The target is the bacterial regulatory protein RecX.

Target sequence: MTFRKKKKVRIPDDPEEAYRKALKTAMNIVGYKDNTEFTLREKLSERGYSGETVDAVAEFMKSKGYVDDSRMLVRTARSLALGKLYGKARIKNELAMKHFDREVLAALDWDCEELSDIDFAMICGKLLEKRGGVRDEKTYAFLRRYGHTPSDIRAAYAAYEADETEDTDEENRKG

Starting binder sequence: MKSIIEELIEKGEELIKENKGKIPPAKKYKSENYEAYFRAFPLPEEPVEVEVDDDYEGNIGIFFKDKDGNIVAVVIMKKK

This is the structural model for those sequences.
Amino acid sequence: MTFRKKKKVRIPDDPEEAYRKALKTAMNIVGYKDNTEFTLREKLSERGYSGETVDAVAEFMKSKGYVDDSRMLVRTARSLALGKLYGKARIKNELAMKHFDREVLAALDWDCEELSDIDFAMICGKLLEKRGGVRDEKTYAFLRRYGHTPSDIRAAYAAYEADETEDTDEENRKG
Amino acid sequence: MKSIIEELIEKGEELIKENKGKIPPAKKYKSENYEAYFRAFPLPEEPVEVEVDDDYEGNIGIFFKDKDGNIVAVVIMKKK
């Protein structure tokens, strides 16, 4: 198993200088994209910073909101729903494979302000439409693998069939 | 004629105004002349200082700081 290595940095012997350099490294890391506390700590350790320095930097970054695992969880959950068209069950499994604290994972609330506008029946419907709208066992299994519930799948099929009926009715009226 | 650094400072100031009190996803901006990453943080204070570090993790770092020294935004420009 090969890990992607990060370039080691020269770390000052003076602890205060090492801390200030590590803080610059941390701001660089979060400047590119959101990070969890775990990914930040991992990247700092890969650069060679001591455990004491990593601890101090991580706590500072959390205190300022530069790292926020709850925010990262919500943004990741939203991205998986809207970008990957995953249902809730698949999203929770994907999040569990990331290094969030158990308490953060348990606090995921689909009714929070940032997530409450997500309509999973509609997401399932988009996925069904991309699959051709076929009502068969293979398509059902595919939607289940994406984490959609039987209820949302039934709603997706019902909506798809209603749209076909509506399109047919519109075509007949024009004719 | 504005330098690339001056242009990035102006874009950073715009980012701060657009995202006051909110943390946007980090934004990548690539043009013919540079590639840069912009990030604002949810601090309530207006920036009063801009620090440029031309040896920032092998890149150029532009730090927008409030009166207390907190970083309210960062721009990372890739060196060519």

The structures and outcomes here are computed, not measured: each mutation's effect is inferred from how a structure prediction model rates the interface.

## Positions 57 and 78

What happens when the binder has serine in place of Glu57, in a loop, and arginine in place of Lys78, on strand 5?

Prediction: The mutant ranks lower than the parent, meaning the best design so far, here the starting binder. Glu57 forms a salt bridge with target Arg47 and touches target Thr25 and Asn28, while Lys78 hydrogen-bonds to target Tyr32. Neither replacement holds a steady contact, and the binder shifts. Serine may be too short, and it lacks glutamate's charge.

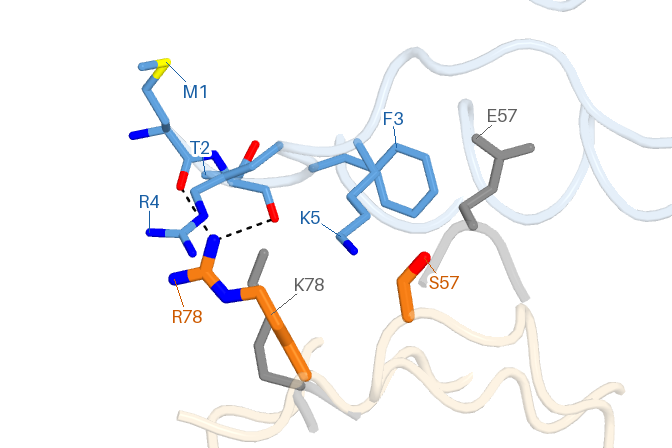
Ser57 and Arg78 with the old binder overlaid on the new pose, showing old side chains in gray, new ones in orange and target residues Met1 to Lys5 in blue. Dashes in these pictures mark polar contacts in a single prediction; the text counts only contacts that most of the models share.

## Positions 37 and 41

How does the binder fare with methionine in place of Tyr37, on strand 2, and glutamine in place of the loop residue Phe41?

Prediction: It scores far below the parent, and the model cannot place it reliably. In the parent, Tyr37 rests against target Tyr32, and Phe41 covers target Met27, Val30 and Tyr66. Polar glutamine probably suits that hydrophobic patch poorly, though losing either ring could matter.

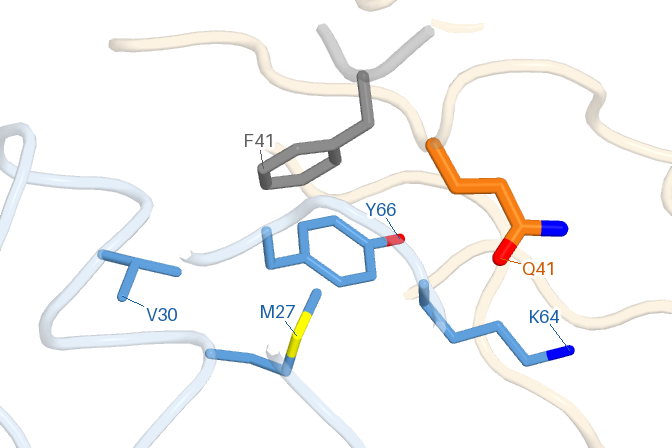
Glutamine in place of Phe41, with target Met27, Val30, Lys64 and Tyr66.

## Positions 39 and 76

What about histidine in place of Arg39, on strand 2, and tyrosine in place of Ile76, on strand 5?

Prediction: A large predicted loss follows, with no dependable binding position. The parent's Arg39 pairs with target Asp34 and hydrogen-bonds to the backbone of target Val30, tasks that shorter, mostly neutral histidine is unlikely to manage. Ile76 lies against target Asn28, Gly31 and Tyr32, where a tyrosine ring may not fit.

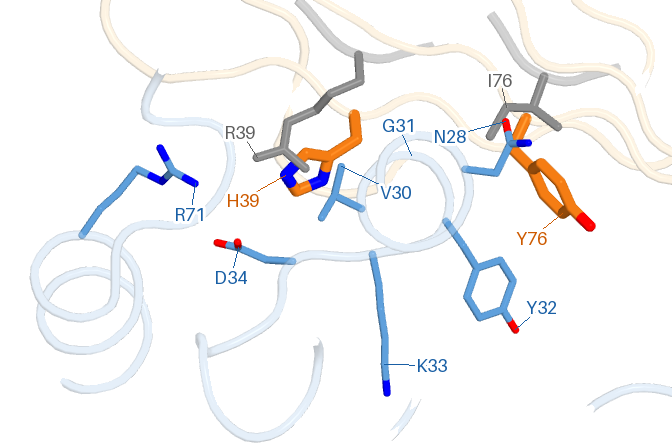
His39 and Tyr76, with target residues including Asn28, Gly31, Tyr32 and Asp34.

## Positions 39 and 57

What follows from leucine in place of Arg39 and lysine in place of Glu57?

Prediction: The pair is predicted to be very damaging, and the binder's placement is uncertain. Leucine can make neither the salt bridge to target Asp34 nor arginine's hydrogen bond. Lysine brings a positive charge to where glutamate paired with target Arg47. Either could explain the result.

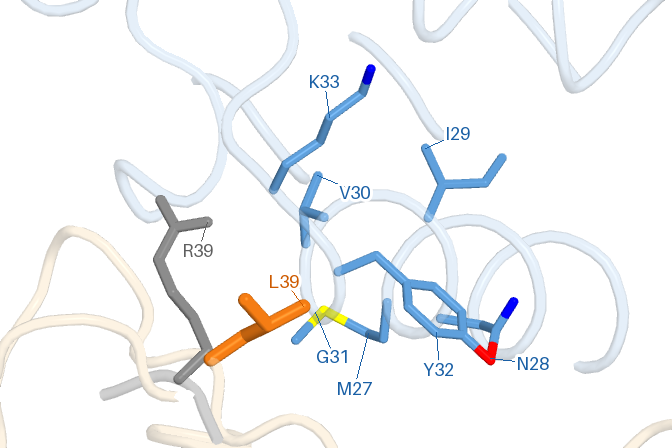
Leucine in place of Arg39, overlaid on the parent's pose, with target Met27 to Lys33.

## Positions 56, 59 and 76

How does the binder respond to histidine in place of the loop residue Tyr56, aspartate in place of Asn59, on strand 4, and valine in place of Ile76?

Prediction: This mutant ranks higher and becomes the parent. Tyr56 bonded to the backbone of target Lys24 and Asn28, whereas His56 bonds to target Thr25. Asp59 gives up asparagine's bond to target Tyr32, and Val76 touches only target Asn28 and Gly31. Binder Phe63 now settles against target Lys24 and Met27. Smaller side chains at 56 and 76 may let the binder sit better on this helix, but no mutation can be credited alone.

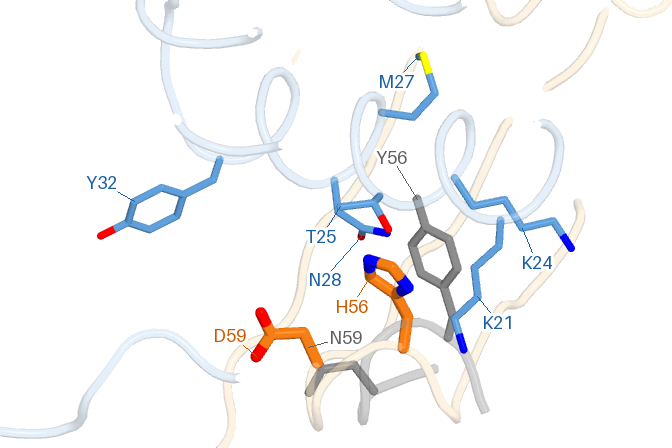
His56 and Asp59, with target residues including Lys24, Thr25, Asn28 and Tyr32.

## Positions 42 and 78

What is the effect of glutamine in place of the loop residue Pro42 and arginine in place of Lys78?

Prediction: The mutations are predicted to be tolerated, scoring about level with the parent, which is kept. Pro42 leaned on target Arg71, while Gln42 only grazes target Lys64 and Tyr66. Arg78 keeps lysine's contact with target Tyr32 and adds a hydrogen bond. This hints that the earlier loss with Arg78 owed more to Ser57, although the parents differ.

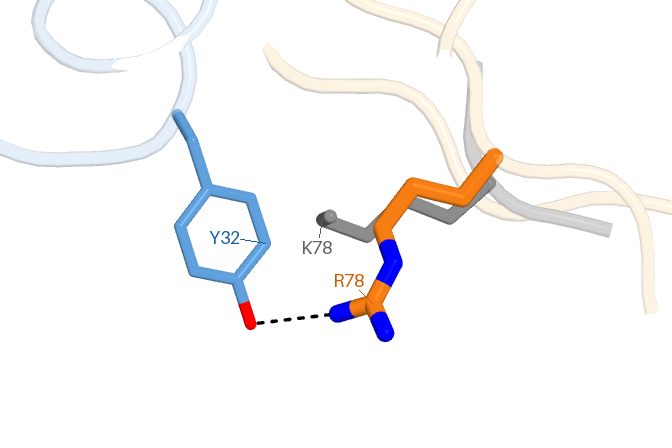
Arginine in place of Lys78, with target Tyr32.

## Positions 22 and 71

What if two binder loops change, with asparagine in place of Lys22 and valine in place of Ile71?

Prediction: Predicted binding is weaker, so the parent stays. Neutral Asn22 loses lysine's salt bridge to target Glu113, and binder Glu57 parts from target Arg47. Val71 preserves isoleucine's packing against target Met27 and Tyr66 and its backbone bond to Tyr66. The lost charge pairs are the more visible explanation.

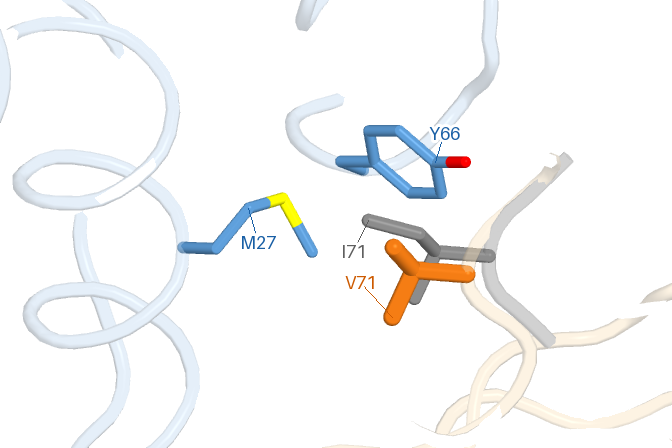
Valine in place of Ile71, with target Met27 and Tyr66.

## Positions 22 and 42

Where does the binder rank with tyrosine in place of Lys22 and valine in place of Pro42?

Prediction: It ranks below the parent. Tyr22 cannot keep the salt bridge to target Glu113, and Val42 loses proline's contact with target Arg71. A new backbone hydrogen bond from binder Ile23 to target Arg75 apparently does not compensate.

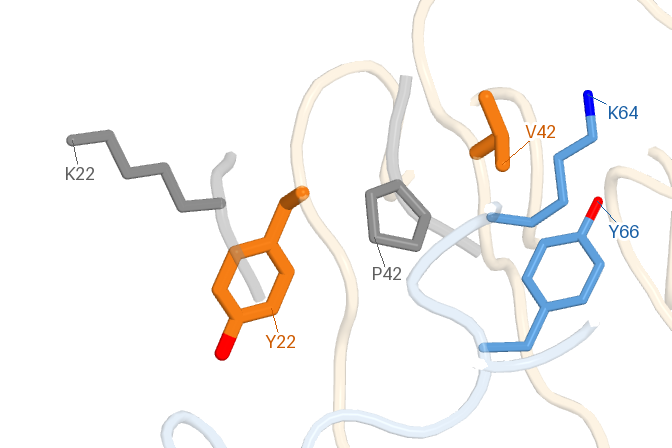
Val42 and Tyr22, with the old binder overlaid on the new pose and target Lys64 and Tyr66 drawn.

## Positions 57 and 71

What comes of histidine in place of Glu57 and tryptophan in place of Ile71?

Prediction: The result is a predicted loss. His57 gives up the salt bridge to target Arg47 and merely brushes target Lys7. Trp71 retains isoleucine's contacts with target Met27 and Tyr66. An acid at 57 seems to suit this basic neighborhood, though tryptophan's bulk may also carry a cost.

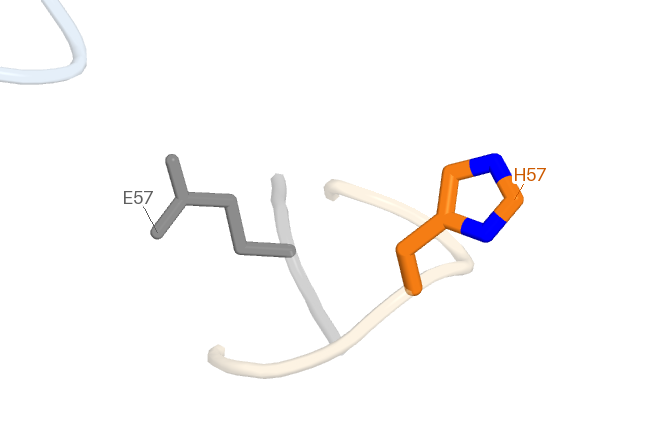
Histidine in place of Glu57, with the old binder overlaid on the new pose and no target residue near enough to draw.

## Positions 29 and 61

What happens with phenylalanine in place of Tyr29, on strand 1, and glutamine in place of Gly61, on strand 4?

Prediction: Predicted binding is stronger, and both mutations are carried forward. Gly61 hardly reached target Asn28. Gln61 lies against it and hydrogen-bonds to it and to the backbone of target Lys24. Binder Ile23 and Pro25 also pick up contacts around target Arg71 and Arg75. Position 29 has no steady target contact either way, so glutamine's long, polar side chain is the likelier cause.

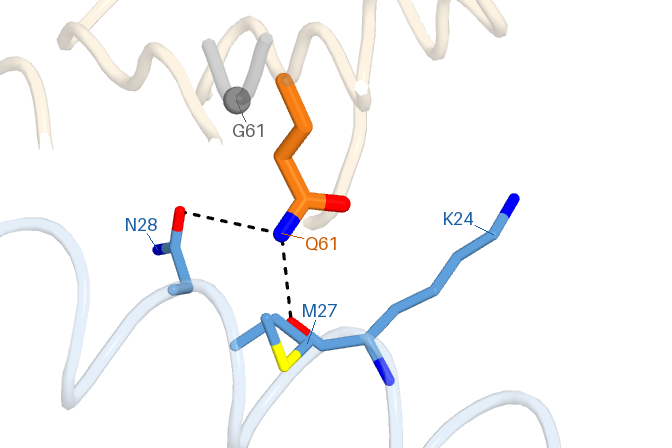
Glutamine in place of Gly61, with target Lys24, Met27 and Asn28.

## Positions 24 and 77

How does the binder do with tyrosine in place of the loop residue Pro24 and valine in place of Met77, on strand 5?

Prediction: The mutant scores below the parent. Pro24 only skimmed target Arg75, whereas Tyr24 lies against target Arg71 and Arg75 and bonds to the backbone of target Gly65. Position 77 stays marginal to target Tyr32. Binder Pro25, Pro42 and Asp59 lose packing, however, so the ring's new contacts may come at the expense of others.

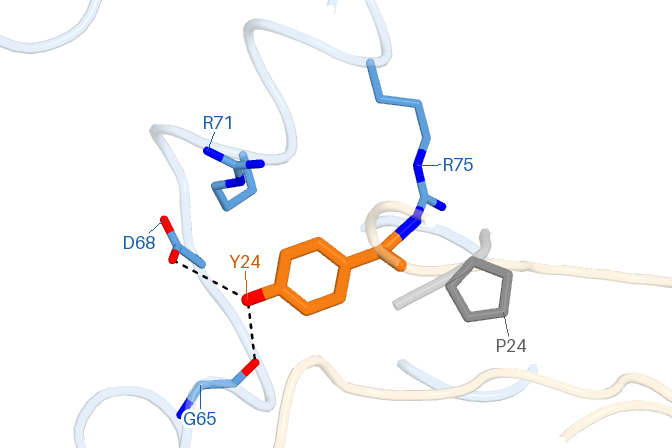
Tyrosine in place of Pro24, with target Gly65, Asp68, Arg71 and Arg75.

## Positions 38, 41 and 71

What about valine in place of Phe38, on strand 2, leucine in place of Phe41 and tyrosine in place of Ile71?

Prediction: This combination ranks far lower. Leu41 still touches target Tyr66 but no longer reaches target Met27 or Val30. Val38 loses a faint contact with target Gly31, Tyr71 keeps isoleucine's contacts, and binder Glu57 loses its salt bridge to target Lys21. Being hydrophobic may not suffice at 41 if the side chain cannot span the patch.

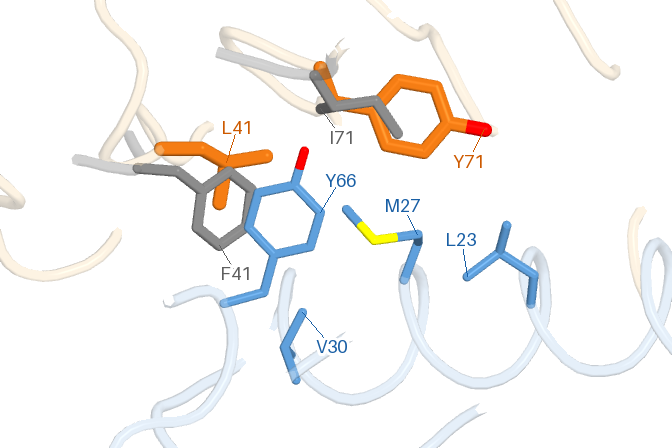
Tyr71 and Leu41, with target Leu23, Met27, Val30 and Tyr66.

## Positions 41 and 59

What is the outcome of arginine in place of Phe41 and glutamate in place of Asp59?

Prediction: The mutant scores far below the parent and has no trustworthy placement. Arginine brings a charge to the hydrophobic patch of target Met27, Val30 and Tyr66. In this parent, Asp59 hydrogen-bonds to target Asn28 and Tyr32, an arrangement that longer glutamate could also disturb.

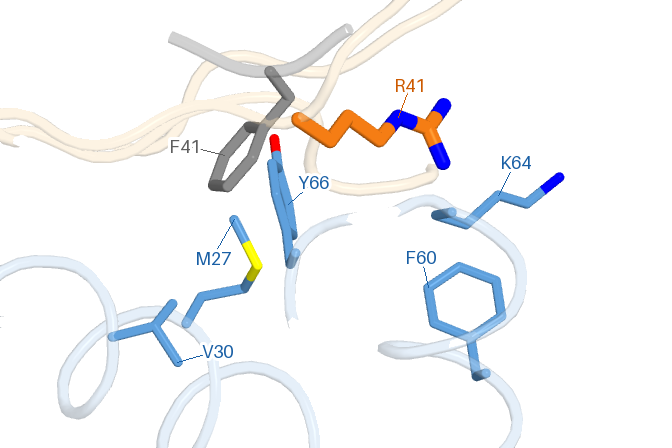
Arginine in place of Phe41, with target residues including Met27, Val30 and Tyr66.

## Positions 56, 59 and 76 again

What if the starting residues return, with tyrosine in place of His56, asparagine in place of Asp59 and isoleucine in place of Val76?

Prediction: The reversal is predicted to be damaging. Tyr56 touches more of the target helix than histidine, reaching Lys21 as well as Lys24 and Thr25, and Ile76 matches valine's contacts. Asn59 keeps the bond to target Tyr32 but loses target Asn28. The trio of His56, Asp59 and Val76 is thus favored with or without Phe29 and Gln61.

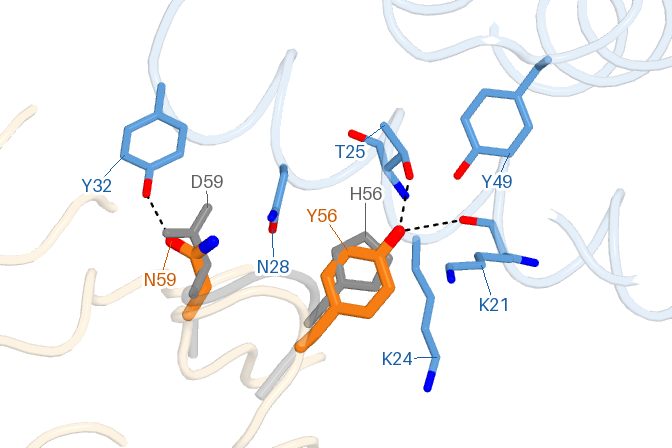
Tyr56 and Asn59, with target residues including Lys21, Thr25, Asn28 and Tyr32.

## Positions 12 and 31

What follows from alanine in place of Gly12, in the binder's first helix, and threonine in place of Ser31, on its first strand?

Prediction: A predicted gain makes this mutant the parent. Neither position has a steady target contact before or after, so direct contacts do not explain it. Alanine generally favors helices and threonine strands, which might steady the fold. Elsewhere, binder Val74 gains contact with target Met27, and binder Ile23 moves toward target Glu114.

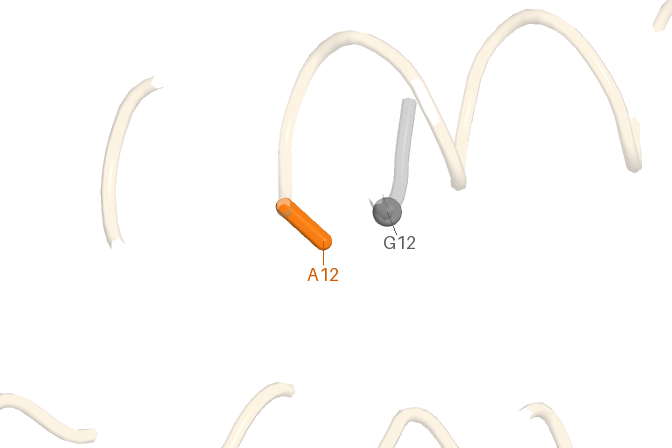
Alanine in place of Gly12, with no target residue near enough to draw.

## Positions 24, 61 and 76

How does the binder fare with aspartate in place of Pro24, glycine in place of Gln61 and leucine in place of Val76?

Prediction: Predicted binding is much weaker. Gly61 has no side chain to bond to target Lys24 and Asn28. Asp24 loses the contacts proline now makes with target Arg71 and Arg75, despite its complementary charge. Leu76 keeps valine's partners. The result fits an important role for Gln61 without isolating it.

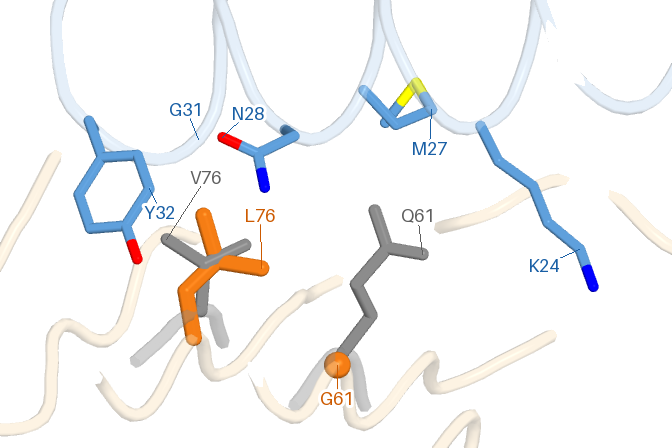
Leu76 and Gly61, with target Lys24, Met27, Asn28, Gly31 and Tyr32.

## Positions 41, 42 and 63

What happens with tyrosine in place of Phe41, valine in place of Pro42 and histidine in place of Phe63, on strand 4?

Prediction: The predicted loss is large. Tyr41 still covers target Met27, Val30 and Tyr66, and position 42 remains peripheral. His63, however, loses phenylalanine's packing against target Lys24 and Met27. Its smaller, more polar ring is a plausible cause, although tyrosine's added hydroxyl may contribute.

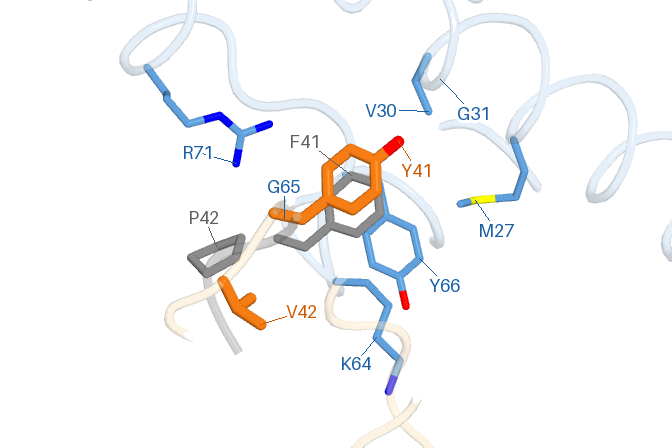
Tyr41 and Val42, with target residues including Met27, Val30, Lys64 and Tyr66.

## Positions 43 and 51

What is the effect of alanine in place of the loop residue Leu43 and valine in place of Glu51, on strand 3?

Prediction: The mutant ranks about the same, and the parent is kept. Position 43 has no steady target contact with either residue. Val51 loses glutamate's salt bridge to target Lys24, perhaps at little cost because binder Asp53 also pairs with that lysine.

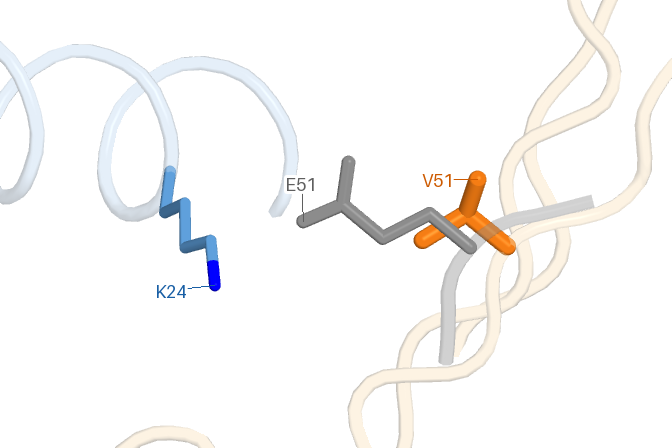
Valine in place of Glu51, with target Lys24.

## The resulting binder

The best design carries Ala12, Phe29, Thr31, His56, Asp59, Gln61 and Val76. It ranks far above the starting binder, and its interface is predicted with confidence.

Final binder sequence: MKSIIEELIEKAEELIKENKGKIPPAKKFKTENYEAYFRAFPLPEEPVEVEVDDDHEGDIQIFFKDKDGNIVAVVVMKKK

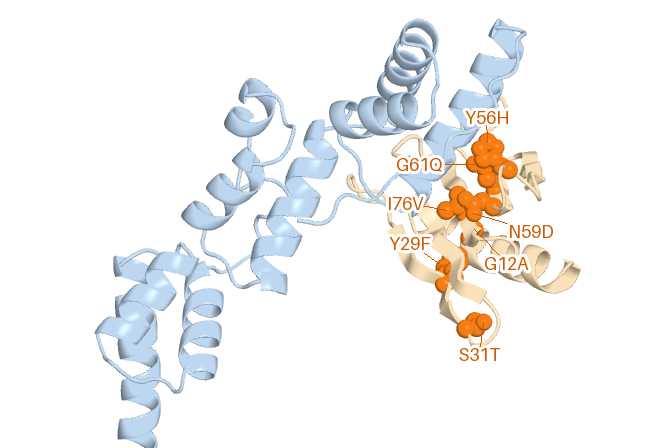
The whole final complex, with the target pale blue, the binder pale orange and side chains that differ from the start as orange spheres.

## What the predictions favor

Because mutations came in groups, each preference is an inference.

The predictions favor hydrophobic cover for target Met27, Val30 and Tyr66, supplied by binder Phe41, Phe63, Ile71 and Val74. Compact Val76 suits the surface around target Gly31, and binder Tyr37 adds a ring against target Tyr32.

The polar face of the same helix favors hydrogen-bonding side chains: binder His56 for target Thr25, Gln61 for target Asn28 and the Lys24 backbone, and Asp59 for target Asn28 and Tyr32. Around these, binder Arg39 pairs with target Asp34, and binder Glu57 and Asp53 pair with target Lys21 and Lys24. Binder positions 43 and 51 appear more forgiving.

The predictions argue against replacing Phe41, Arg39 or Pro24, removing the acid at 57, shrinking Gln61, making position 63 polar or enlarging Val76. They also caution against choosing a large side chain just for its extra contacts, since the mutants with Tyr24 or a restored Tyr56 touch more of the target at those positions and still rank lower.